User: The target is a CopG family transcriptional regulator from Bacillota.

Target sequence: MKLGVVGIIIERDRSVAEKVQTILSENADLIMGRMGIPDKDRGVYVISVIVRGTNERISALTGKLGKLENVKVKSAVTDSDD

Starting nanobody, numbered sequentially: QVKLEESGGGLVQAGGSLRLSCAASGSTFRINEIGWFRQAPGKEREFVADIVLDKGTTYYADSVKGRFTIYRDNYKNTVYLQMNSLKPEDTAVYYCNAVLKNSLDTYWGQGTQVTVSS

All structures and effects here are computed, the effects by comparing predicted interfaces, and none is measured.

The first design carries K55S and K101S. K55 in CDR2 has no steady contact, and K101 in CDR3 grazes target G36, I37 and P38. What happens to predicted affinity?

Model: It holds steady. Neither lysine seems essential, though the variant has no reliable pose. The starting nanobody remains the baseline.

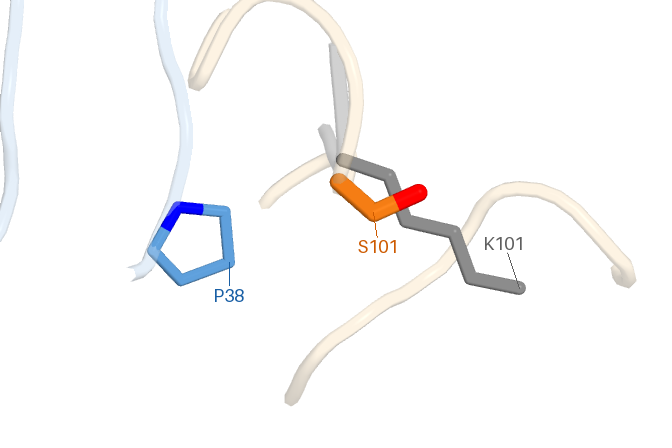
K101S near target P38, with the old side chain gray, the new one orange and target residues blue. The close-ups each come from a single predicted structure, whose polar contacts are dashed; a bond that most other predictions lack is treated as absent in the text.

User: In CDR3, S103 makes a backbone hydrogen bond with target G36, and D105 a salt bridge with target R34. Is binding impaired by S103K with D105E?

Model: Yes, it is predicted to be impaired. The pose is uncertain, but a long, positive lysine may sit poorly near target R34.

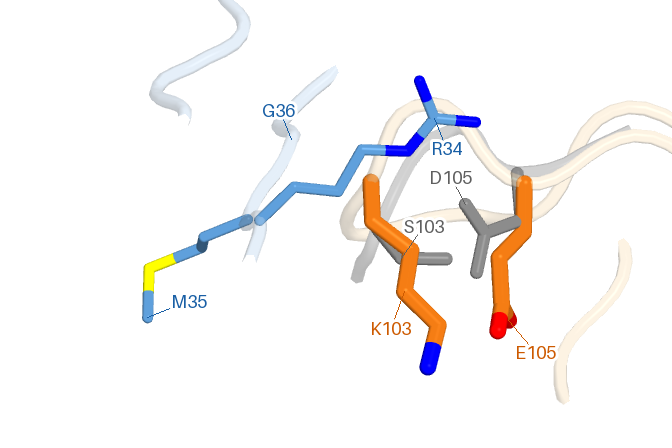
S103K and D105E, overlaid on the baseline pose, beside target R34, M35 and G36.

User: What's the likely effect of G35I with S103N? G35 in CDR1 brushes target R14, and S103 bonds to the target strand.

Model: Likely a loss in binding. No dependable structure emerges, so crowding by isoleucine where glycine sat is only a guess.

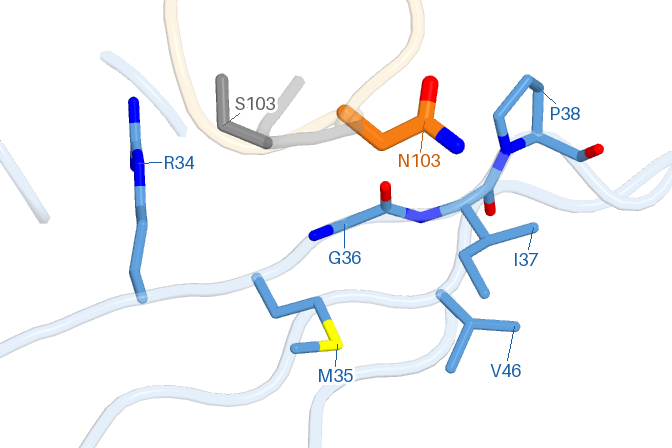
S103N, overlaid on the baseline pose, along target R34 to P38.

User: D50 in CDR2 rests against and salt-bridges target R14, while D105 pairs with target R34. Does D50P with D105E outperform the baseline?

Model: No, it is predicted to underperform. Its placement is unclear, but proline removes a charge partner for R14 and could distort the binder's strand.

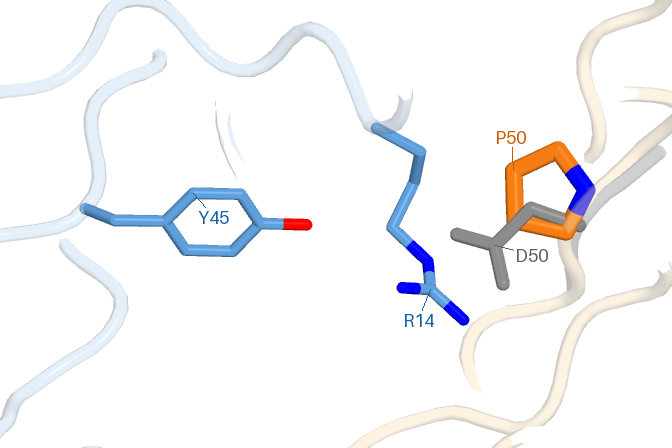
D50P, overlaid on the baseline pose, near target R14 and Y45.

User: Can V52S with D105Y out-bind the baseline? V52 in CDR2 has no lasting contact, and D105 bridges to target R34.

Model: No, the prediction is a tie, so the baseline stays. S52 also makes no steady contact, and Y105 only skims R34, suggesting that this salt bridge is dispensable.

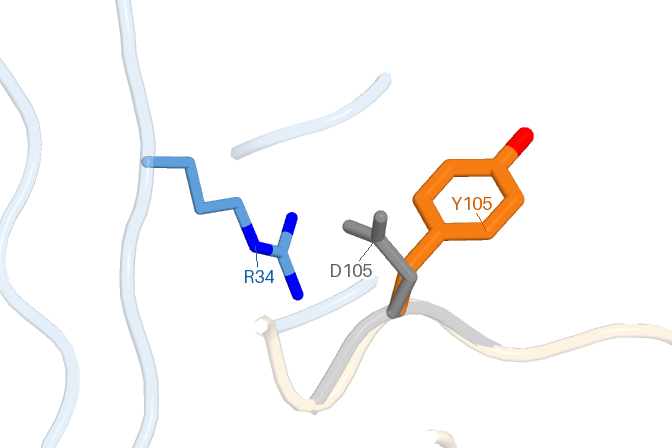
D105Y beside target R34.

User: N32 in CDR1 lies against target P38. L104 in CDR3 nestles among target G36, I37, P38, Y45 and I47, its backbone bonding to target Q21. Is N32Y with L104F likely to be harmful?

Model: Yes, likely harmful. The pose is unresolved, but a rigid ring may not fit the space leucine fills.

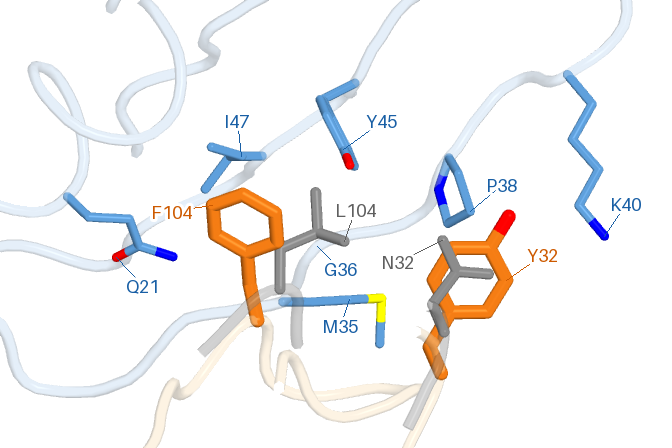
L104F and N32Y among target Q21, P38, Y45 and I47.

User: What happens to predicted affinity with N32Y and S103T? The original residues contact target P38 and G36, respectively.

Model: It rises, and this becomes the baseline. Y32 lies against target P38 and K40, and the backbones of T103 and L104 bond to target R34, although binder E33 stops packing against target Y45. The broader ring or the altered strand pairing could explain the gain. It also casts suspicion on L104F in the previous design.

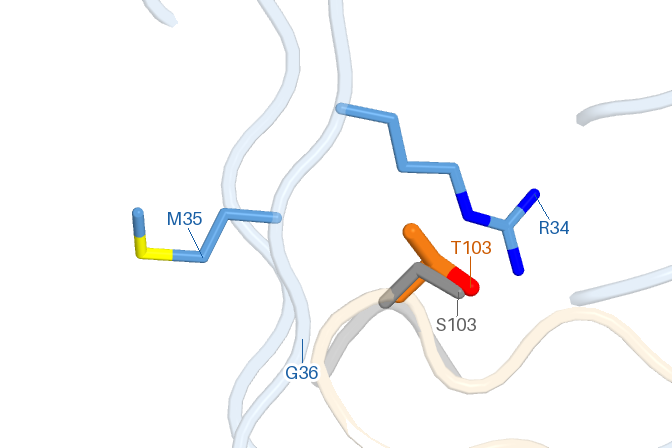
S103T beside target R34, M35 and G36.

User: V99 in CDR3 grazes target R14, and L104 fills the hydrophobic patch around target I37, Y45 and I47. Is binding impaired by V99M with L104N?

Model: Yes, in the prediction it is. There is no trustworthy pose, but a small polar asparagine would plausibly cover that patch poorly.

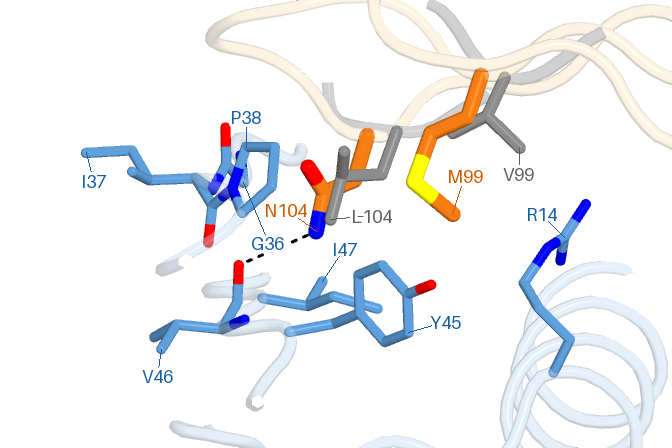
L104N and V99M near target R14, I37, Y45 and I47.

User: What's the likely effect of Y32M with D105R? Y32 covers target P38 and K40, and D105 pairs with target R34.

Model: Likely no real change, and neither is kept. M32 touches only P38, and R105 lies against R34 despite their like charges. Binder T106 gains contact with target E18, while L104 loses P38. These shifts may cancel, and again the acid at 105 looks optional.

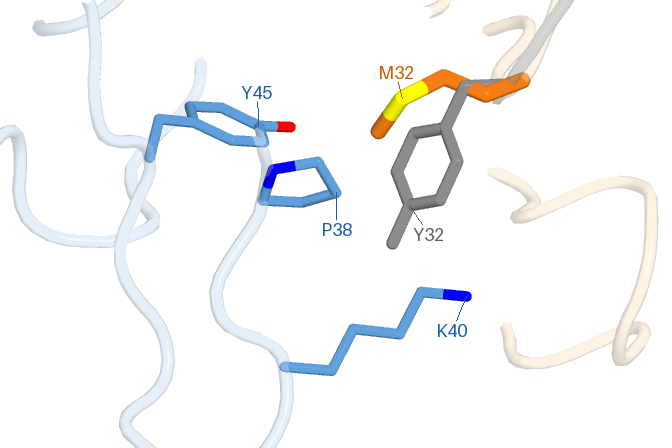
Y32M near target P38, K40 and Y45.

User: D50 now salt-bridges target R12 and R14, and T103's backbone bonds to target R34. Does D50E with T103V outperform the baseline?

Model: No, it is predicted to underperform badly. The pose is too uncertain to say why, though glutamate lengthens the acid and valine removes a hydroxyl.

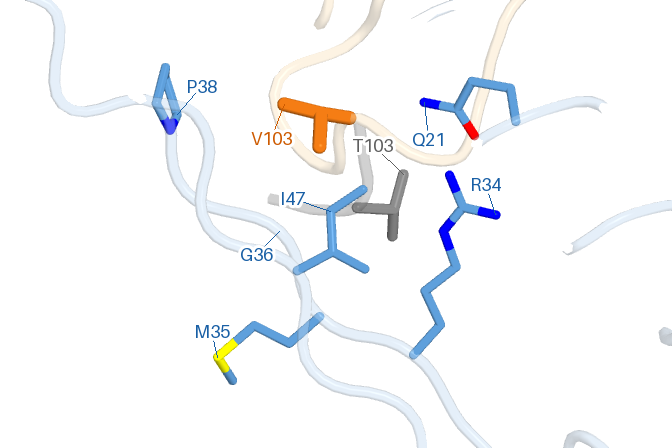
T103V, overlaid on the baseline pose, near target R34, M35 and G36.

User: Can D50E with D105P out-bind the baseline? The aspartates pair with target arginines, D50 with R12 and R14, and D105 with R34.

Model: No, it falls far short in the prediction, with no settled pose. D50E appears in both of these large losses, so the longer acid may fit poorly, though proline could also bend CDR3 unfavorably.

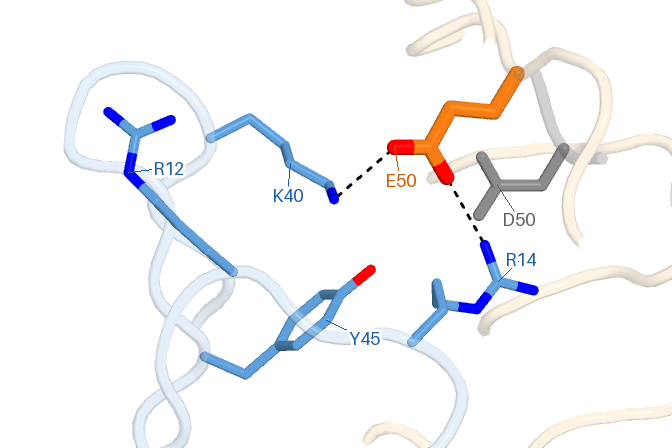
D50E near target R12, R14, K40 and Y45.

User: N97 in CDR3 hydrogen-bonds to target R14, and L104 sits in the hydrophobic patch. Is N97H with L104F likely to be harmful?

Model: Yes, likely very harmful. No firm pose results. Histidine could disrupt the bond to R14, and phenylalanine may again crowd the patch.

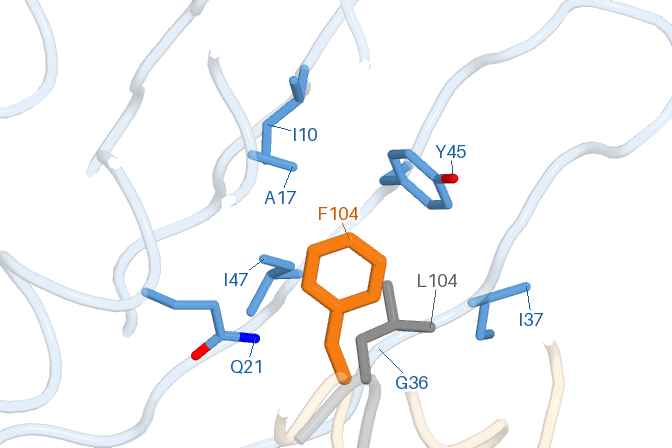
L104F among target Q21, I37, Y45 and I47.

User: What happens to predicted affinity with V99M and D105T? V99 only brushes target R14, and D105 bridges to target R34.

Model: It rises, giving a new baseline. M99 packs against target R14 and Y45, while T105 lightly touches target Q21 and R34. Binder E33 regains its packing with Y45, and binder T106 touches and hydrogen-bonds to target E18. Methionine's reach may fill a gap, though either mutation could contribute. L104N now looks the likelier cause of the earlier loss with V99M.

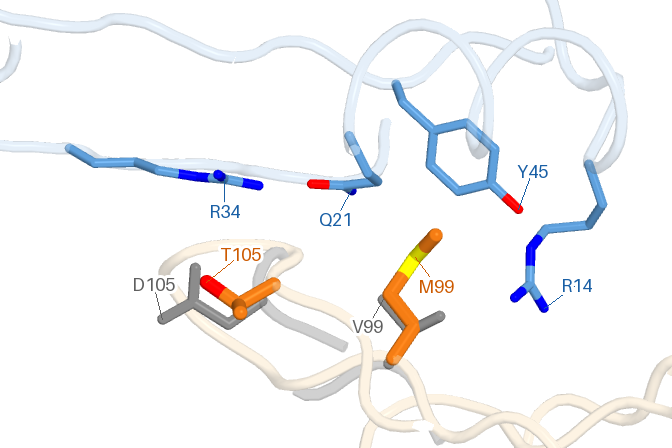
V99M and D105T near target R14, Q21, R34 and Y45.

User: In CDR2, D50 bridges to target R12 and R14, while T57 has no steady contact. Is binding impaired by D50F with T57D?

Model: Not at all; it is predicted to be enhanced, and both enter the baseline. F50 lies against R14, D57 salt-bridges target K40, and framework W108 gains a hydrogen bond to target E18. An aromatic face can suit arginine's flat, charged end, so shape may matter more than charge at 50, but the new salt bridge could also account for the gain.

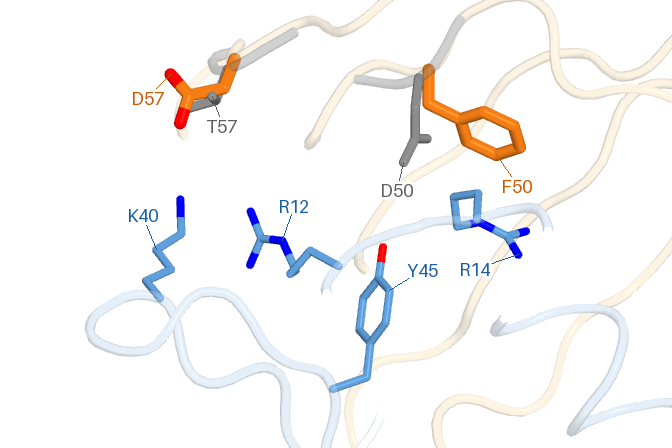
D50F and T57D near target R12, R14, K40 and Y45.

User: What's the likely effect of L104F with T106Y? L104 occupies the hydrophobic patch, and T106 in CDR3 hydrogen-bonds to target E18.

Model: Likely a large loss in binding. The pose is undetermined, but two rings may be too bulky here, and tyrosine may not preserve threonine's bond.

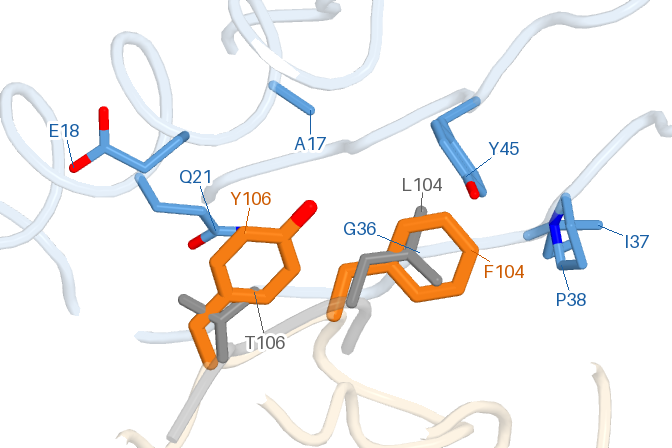
L104F and T106Y near target E18, Q21, I37 and Y45.

User: Does L104W with T106Y outperform the baseline? It replaces the same patch-filling leucine and the threonine bonded to target E18.

Model: No, it is predicted to underperform by a wide margin, again without a reliable pose. Tryptophan is larger still, though the shared T106Y could be responsible for both losses.

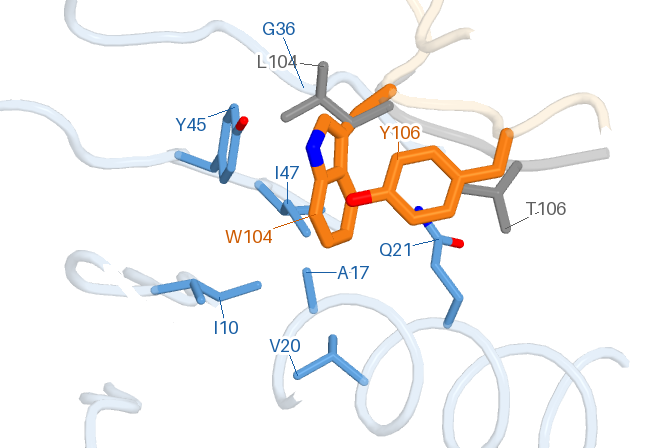
L104W and T106Y near target A17, Q21, Y45 and I47.

User: Which design is best overall, and what does this target want?

Model: The best combines N32Y, D50F, T57D, V99M, S103T and D105T. It is predicted to bind far better than the start, with moderate confidence in its interface.

Final sequence: QVKLEESGGGLVQAGGSLRLSCAASGSTFRIYEIGWFRQAPGKEREFVAFIVLDKGDTYYADSVKGRFTIYRDNYKNTVYLQMNSLKPEDTAVYYCNAMLKNTLTTYWGQGTQVTVSS

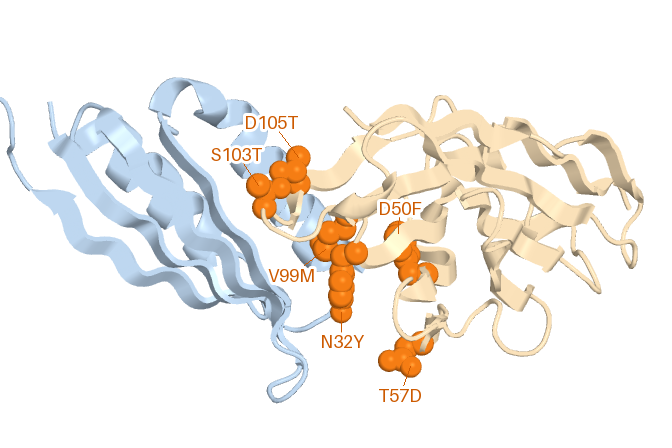
The final complex, with the target pale blue, the binder pale orange and the changed side chains as orange spheres.

The predictions favor surrounding target R14 with aromatic and flexible hydrophobic side chains, from binder F37, F47, F50, Y59 and M99, plus a salt bridge from E33 and a hydrogen bond from N97. Binder E33, Y59 and M99 also engage target Y45.

Along the target strand, they favor backbone bonds from binder 102 to 104, with threonine at 103 and leucine at 104 against target G36, I37, Y45 and I47. Position 105 needs no acid. Around the edges, binder Y32 contacts target R12 and P38, D57 pairs with target K40, and T106 and W108 hydrogen-bond to target E18.

They disfavor rings or asparagine at 104, glutamate or proline at 50, lysine, asparagine or valine at 103, and tyrosine at 106. Every mutation comes paired with another, so these individual preferences remain inferences.